# Designing a minibinder against a clostridial DUF192 protein

The target is a DUF192 domain-containing protein from Clostridia, and the sequence used may be a single domain of it. The binder is a helical minibinder of 73 residues.

Target sequence: MILNLDNNQLLCRHTIQANTFWKRLCGLLPYKSLPPGQGMLIAPCKSVHTFFMRFPIDVIYLDRELRVLALYENVPRGKTLPYHKKAYSVLELPAGTIKATGTQAGHRLQAGAG

Starting design: MSDETVVLFIYEAIFEFQDAVLSGRMDERKIERFRRDMLRIIEKNAKDPDVKRYLTNVVEEFIEEVYKELEEQ

Here is the predicted structure of the unmutated complex.
Amino acid sequence: MILNLDNNQLLCRHTIQANTFWKRLCGLLPYKSLPPGQGMLIAPCKSVHTFFMRFPIDVIYLDRELRVLALYENVPRGKTLPYHKKAYSVLELPAGTIKATGTQAGHRLQAGAG
Amino acid sequence: MSDETVVLFIYEAIFEFQDAVLSGRMDERKIERFRRDMLRIIEKNAKDPDVKRYLTNVVEEFIEEVYKELEEQ
Repeated sequence: MILNLDNNQLLCRHTIQANTFWKRLCGLLPYKSLPPGQGMLIAPCKSVHTFFMRFPIDVIYLDRELRVLALYENVPRGKTLPYHKKAYSVLELPAGTIKATGTQAGHRLQAGAG
Repeated sequence: MSDETVVLFIYEAIFEFQDAVLSGRMDERKIERFRRDMLRIIEKNAKDPDVKRYLTNVVEEFIEEVYKELEEQ
């Protein structure tokens, strides 16, 4: 699960770990939707795209300490998000999660086994 | 060619090359030729610098995976 430590809001209950080349390459492309409470943590990763996606997502760029570097709400298909040199990982979430949790740049997240 | 089409082409090429790797008929010369050809396609056809950077990283990571797989065989 991923928790926002600055406001105690839960970002996702279950996190898919994209920690192999093939998982990072595919990302969410095989998915028809992203269920509520489910996210994907892509690491190492400094940029993502939404080409060929079937649904919009929220995207959070994180440094190695899980501090929020950048956020992109409700990203539609067919977009390339900026490259972030300081990013270590990217968290992909159901669209609307950033707004619902009040997550902001500079906030620190915690990843846990659940 | 749109950047979306370049991304699709690189992805498809990677999946096809991986099939050849799994068949066991792969050597360093073929791997380096594939790497060079993919990087050239990206440089010539991708327009957005972020797409170029993304795809270049994908190709380099893929090549690393291929070499790891060969050493495990």

The target's site combined a helical stretch, carrying F21, W22, R24 and L25, with loops presenting H49, F51, F52, T80 and Y83. The starting binder met this largely aromatic surface with helices 1 and 3.

All structures here were modeled, so every effect on binding is a prediction and not a measurement. Each round edited the parent, meaning the best design up to that point, and was compared with it.

## Round 1: E to D at position 4

Changing E to D at position 4 was expected to reduce affinity sharply. In the parent, this helix 1 glutamate lay against target F51 and F52, whereas the variant could not be placed reliably on the target. Aspartate keeps the charge but is one methylene shorter, which may have left too little carbon chain to cover the rings.

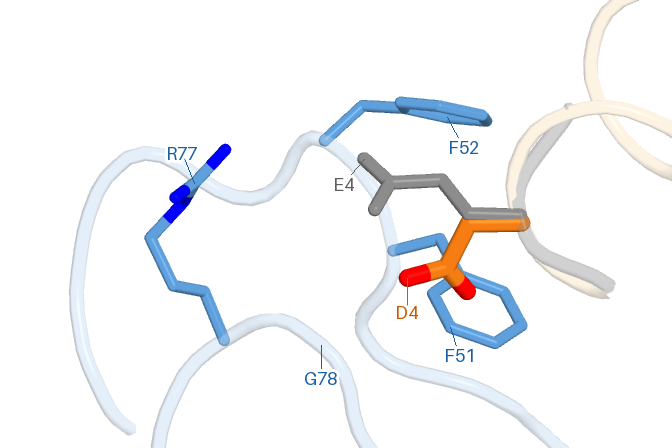
E to D at position 4, overlaid on the parent's pose near target F51, F52 and R77, with the old side chain gray, the new one orange and target residues blue. Here and below, any dashes link polar atoms that lie close in one sampled model; the text goes by what most predictions agree on, which may be fewer bonds.

## Round 2: F to V at position 62

With F to V at position 62, predicted affinity was far lower. The helix 3 phenylalanine had rested against target F21 and W22, and no dependable binding mode emerged without it. Valine is also hydrophobic, but probably too small to fill the space beside two aromatic rings.

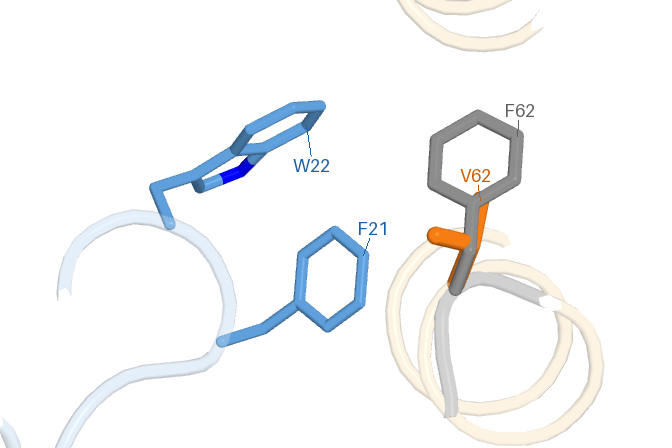
F to V at position 62, overlaid on the parent's pose beside target F21 and W22.

## Round 3: E to R at position 4 and E to Y at position 61

Combining E to R at position 4 with E to Y at position 61 had a strongly negative predicted effect. Binder E4 had touched target F51 and F52, while binder E61 on helix 3 had contacted target F21 and formed a salt bridge with target R24. The variant's placement was uncertain. Tyrosine cannot make that salt bridge and arginine reverses the charge at position 4, but their shares of the loss could not be separated.

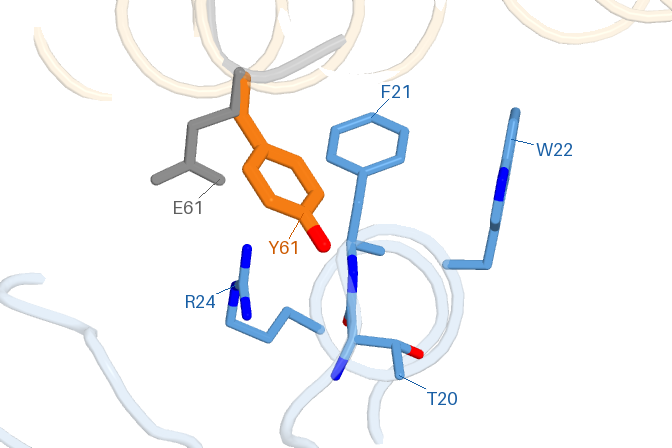
E to Y at position 61, overlaid on the parent's pose near target F21, W22 and R24.

## Round 4: Q to L at position 18

The variant with Q to L at position 18 was expected to be a much weaker binder. The helix 1 glutamine had lain against target W22, and leucine yielded no trustworthy complex. A more hydrophobic residue might seem suited to tryptophan, but glutamine's reach or flat amide may have fitted the ring better.

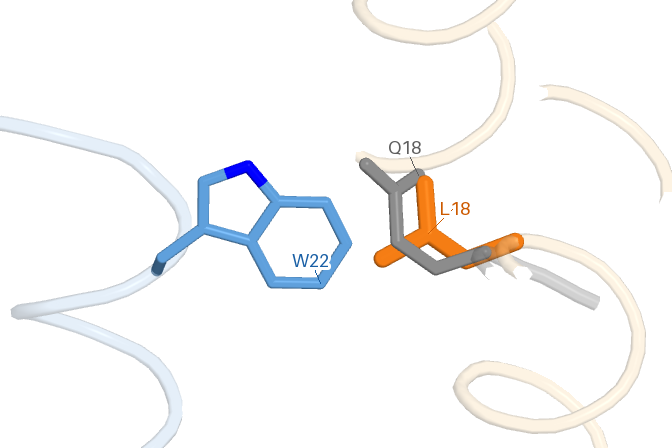
Q to L at position 18, beside target W22.

## Round 5: V to I at position 51

Exchanging V to I at position 51 left predicted affinity about the same. On helix 3, valine had contacted target T80. Isoleucine kept that contact and reached target F51, while binder D50 gained contact with target P82. The added nonpolar surface brought no evident benefit, and the starting design remained the parent.

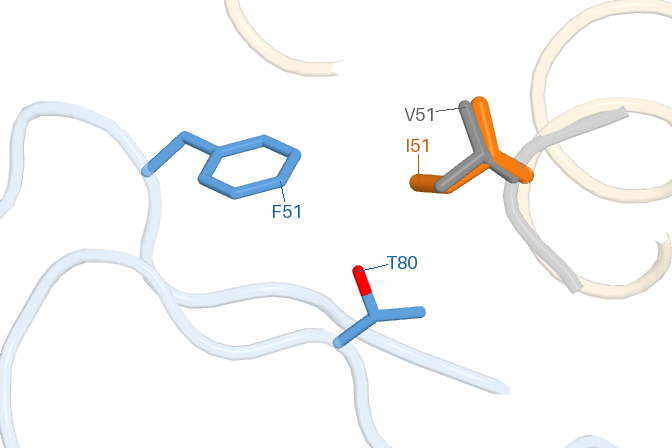
V to I at position 51, with target F51 and T80.

## Round 6: E to K at position 61

Predicted affinity fell steeply with E to K at position 61. Glutamate had touched target F21 and paired with target R24, but the lysine variant found no convincing pose. Putting a positive charge beside that arginine probably turned attraction into repulsion.

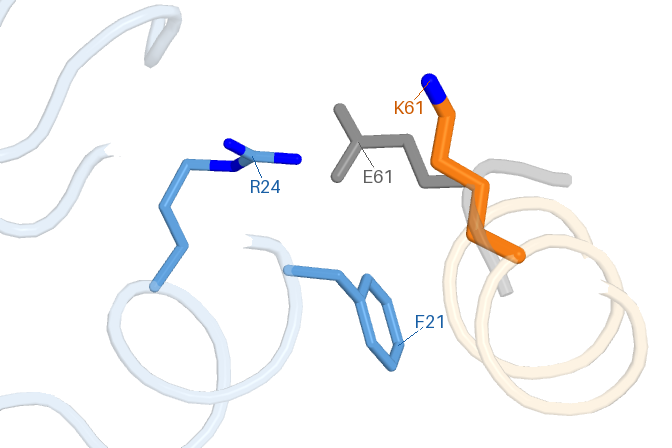
E to K at position 61, near target F21 and R24.

## Round 7: Y to L at position 11

The edit Y to L at position 11 was expected to reduce affinity greatly. This helix 1 tyrosine had both packed against target L25 and hydrogen-bonded to target H49. With leucine, the arrangement of the complex was uncertain. Leucine offers nonpolar surface but lacks the ring and hydroxyl, so it presumably could not serve both partners.

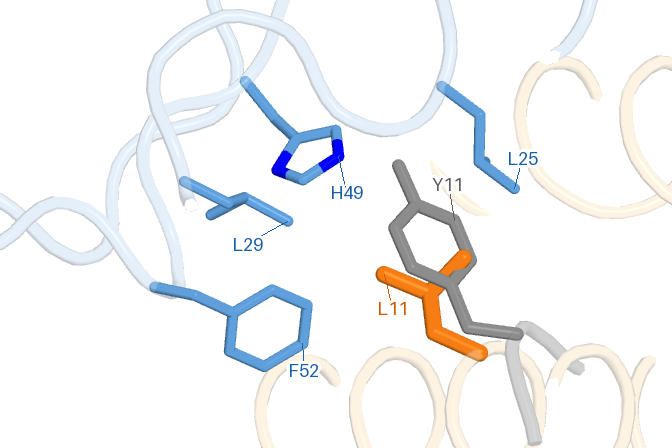
Y to L at position 11, among target L25, L29, H49 and F52.

## Round 8: E to D at position 4 and R to F at position 53

For E to D at position 4 together with R to F at position 53, the predicted effect was negative. The shortened binder D4 still touched target F51 but lost target F52. On helix 3, phenylalanine sat against target Y83, as arginine had. The loss was milder than with the aspartate alone, so binder F53 may have partly compensated, perhaps through aromatic packing, though it was never tried by itself.

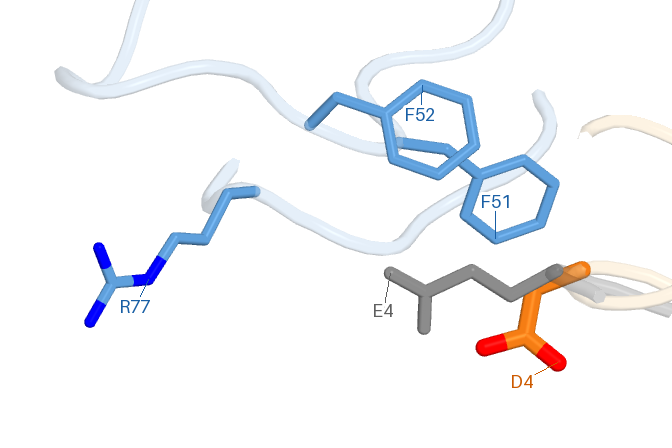
E to D at position 4, near target F51, F52 and R77.

## Round 9: V to T at position 51

Changing V to T at position 51 was expected to enhance affinity. Valine had only rested against target T80, whereas threonine, similar in shape but bearing a hydroxyl, hydrogen-bonded to it. Binder Y11 also gained a hydrogen bond to the backbone of target L25, and binder D50 came against target T80, although binder Y54 lost its hydrogen bond to target H49.

Since isoleucine had been neutral here, the site seemed to reward a polar partner more than extra bulk. This variant became the parent.

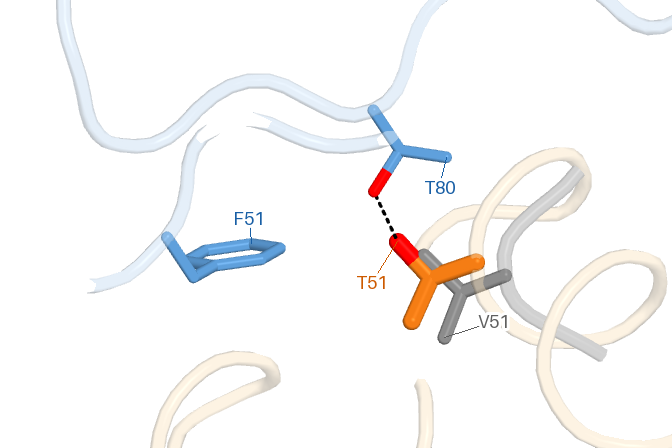
V to T at position 51, with target F51 and T80.

## Round 10: D to N at position 50

The predicted effect of D to N at position 50 was roughly neutral. The helix 3 aspartate had touched target T80. Asparagine, whose amide can donate hydrogen bonds, kept that contact, bonded to the backbone of target T80 and reached target L81. The extra contacts gave no clear advantage, and the edit was not kept.

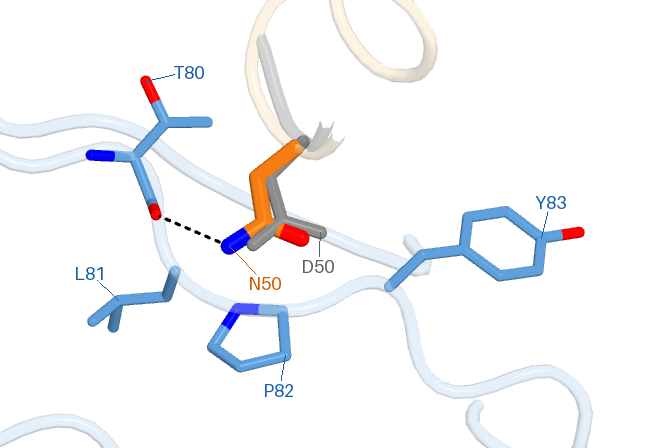
D to N at position 50, beside target T80, L81, P82 and Y83.

## Round 11: Y to F at position 11 and T to V at position 51

Pairing Y to F at position 11 with T to V at position 51 gave far lower predicted affinity. The edits removed two binder hydroxyls: Y11 had hydrogen-bonded to target H49 and the target L25 backbone, and T51 to target T80. No reliable pose remained. Valine merely restored the starting residue, which had supported a defined complex, so the loss of the pose pointed to the tyrosine hydroxyl.

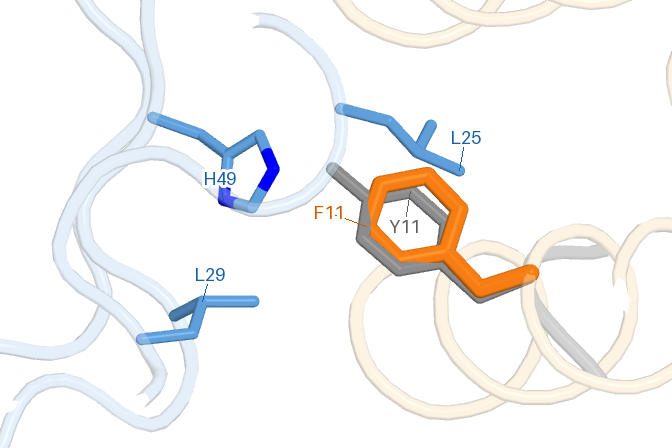
Y to F at position 11, near target L25, L29 and H49.

## Round 12: D to Y at position 48

With D to Y at position 48, the design was expected to be a weaker binder. The aspartate, in a binder loop, had only grazed target T80, and tyrosine made no lasting contact with the target. So small a contact change hardly explained the result. Aspartate may have helped shape the loop leading into helix 3.

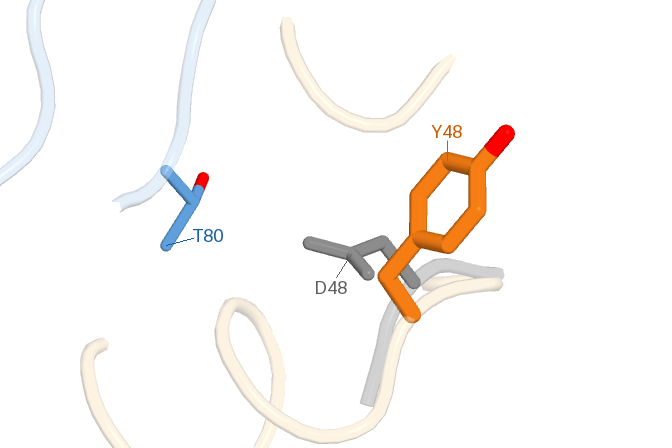
D to Y at position 48, near target T80.

## Round 13: E to D at position 4 and E to P at position 65

The predicted effect was strongly negative for E to D at position 4 combined with E to P at position 65. Binder E4 had covered target F51 and F52, and binder E65 on helix 3 had touched target F21. The variant could not be docked with confidence. Proline tends to disrupt helices, but the aspartate alone had already caused a large predicted loss, leaving proline's role unresolved.

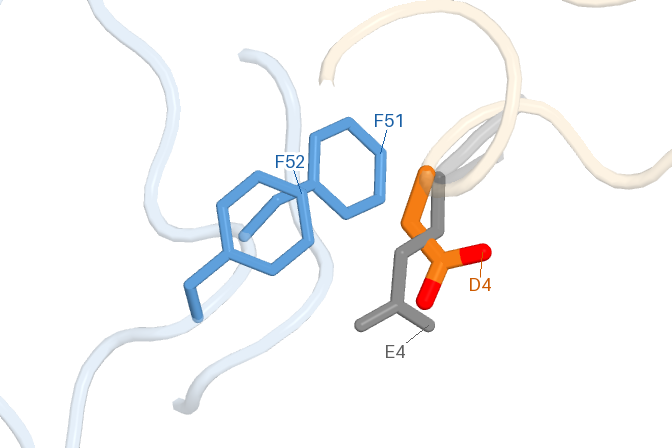
E to D at position 4, beside target F51 and F52.

## Round 14: E to H at position 65

Predicted affinity was essentially unchanged by E to H at position 65. Glutamate had contacted target F21, whereas histidine packed against target W22 and hydrogen-bonded to it. Binder D50 gained contact with target L81, and binder V58 lost target F21. These gains and losses may have balanced, and the parent stayed in place.

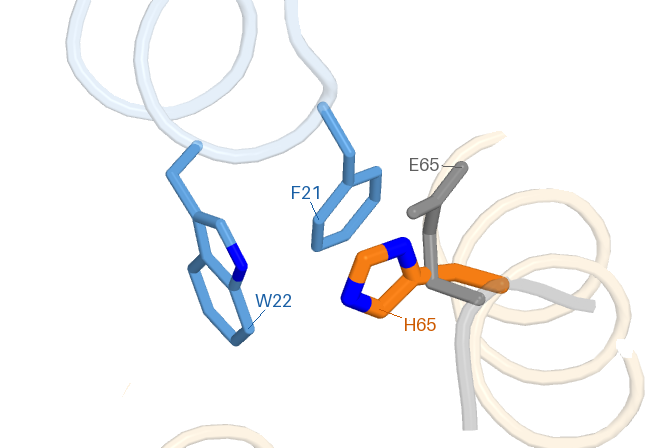
E to H at position 65, with target F21 and W22.

## Round 15: L to G at position 8

The variant carrying L to G at position 8 was expected to be a stronger binder. The helix 1 leucine had pressed against target F52, which glycine scarcely reached. Reduced contact did not explain the gain, particularly as glycine usually destabilizes helices. Removing the side chain possibly relieved crowding around that ring. The edit joined binder T51 in the new parent.

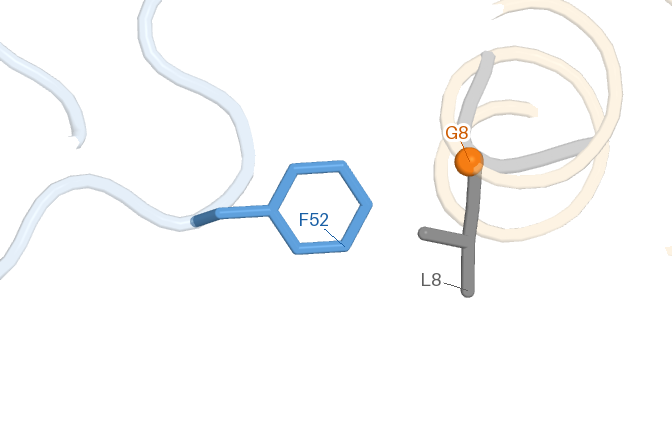
L to G at position 8, next to target F52.

## Round 16: Y to N at position 54

Changing Y to N at position 54 was expected to reduce affinity. The helix 3 tyrosine had lain against target S47 and H49. Asparagine hydrogen-bonded to both the side chain and backbone of target S47 but no longer reached target H49, and binder V58 lost contact with target F21. The new bonds apparently could not replace the broad surface of the ring.

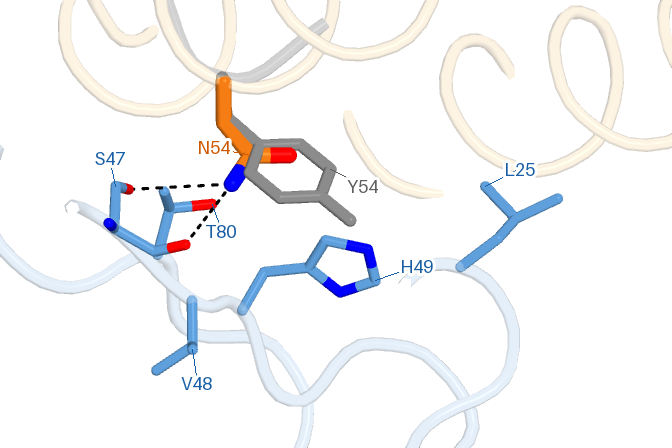
Y to N at position 54, among target L25, S47, V48, H49 and T80.

## Round 17: L to K at position 22 and E to Q at position 43

Predicted affinity was higher with L to K at position 22 and E to Q at position 43. Neither binder position, on helices 1 and 2 respectively, made persistent contact with the target before or after, so contacts offered no explanation. Both edits made the binder's net charge more positive and may have acted indirectly, but neither could be credited alone. Both were carried forward.

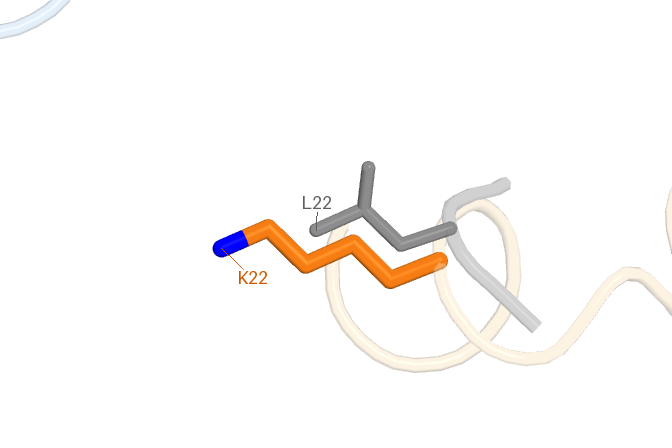
L to K at position 22, with no target residue near enough to draw.

## Round 18: Y to I at position 11 and R to K at position 53

Together, Y to I at position 11 and R to K at position 53 were expected to reduce affinity substantially. Isoleucine still touched target L25 but lost tyrosine's hydrogen bonds to that residue's backbone and to target H49. Lysine kept arginine's contact with target Y83, while binder Y54 lost target S47. The edits were not separated, although the missing hydroxyl fitted the earlier results at position 11.

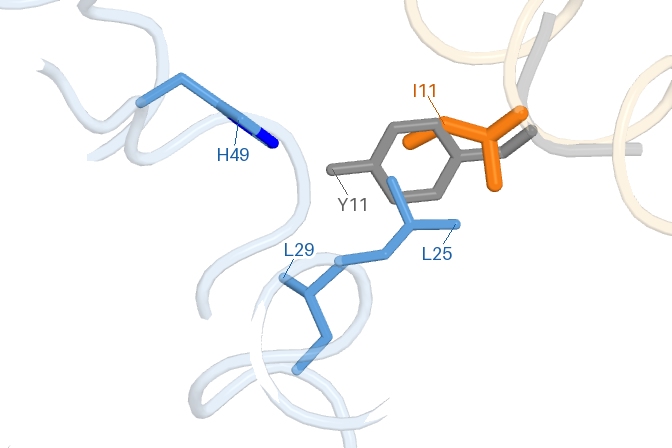
Y to I at position 11, near target L25, L29 and H49.

## The resulting design

The best design came from round 17 and carried four edits: L to G at position 8, L to K at position 22, E to Q at position 43 and V to T at position 51. Its predicted affinity was far higher than that of the starting design. Its interface was modeled with confidence and included a salt bridge between binder E4 and target R77.

Final design: MSDETVVGFIYEAIFEFQDAVKSGRMDERKIERFRRDMLRIIQKNAKDPDTKRYLTNVVEEFIEEVYKELEEQ

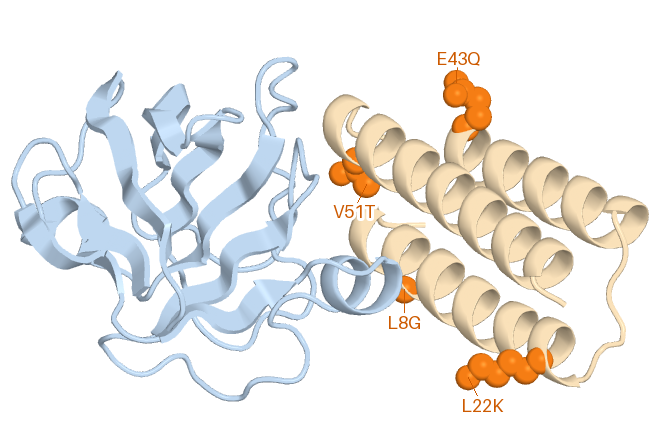
The final complex, with the target pale blue, the binder pale orange and side chains that differ from the start shown as orange spheres.

## What this target wants from a binder

On binder helix 1, the predictions favored tyrosine at position 11, with its ring against target L25 and its hydroxyl available to target H49 and the target L25 backbone. They favored glutamate at position 4, long enough to span target F51 and F52, glutamine at position 18 against target W22, and glycine over leucine at position 8. Binder V7, I14 and F15 supplied further nonpolar packing but were never varied.

On binder helix 3, the predictions favored a small hydroxyl-bearing residue at position 51 for target T80, an aromatic ring at position 54 over target S47 and H49, an acid at position 61 for target R24, and phenylalanine at position 62 against target F21 and W22. Binder positions 50 and 65 tolerated asparagine and histidine respectively. Away from the interface, binder K22 and Q43 were favored as a pair.

The predictions argued against shortening binder E4, removing the hydroxyl of binder Y11, shrinking the aromatics at positions 54 and 62, or placing a positive charge opposite target R24. They also disfavored leucine at binder position 18 and tyrosine at position 48. Additional contacts alone were a poor guide to higher predicted affinity.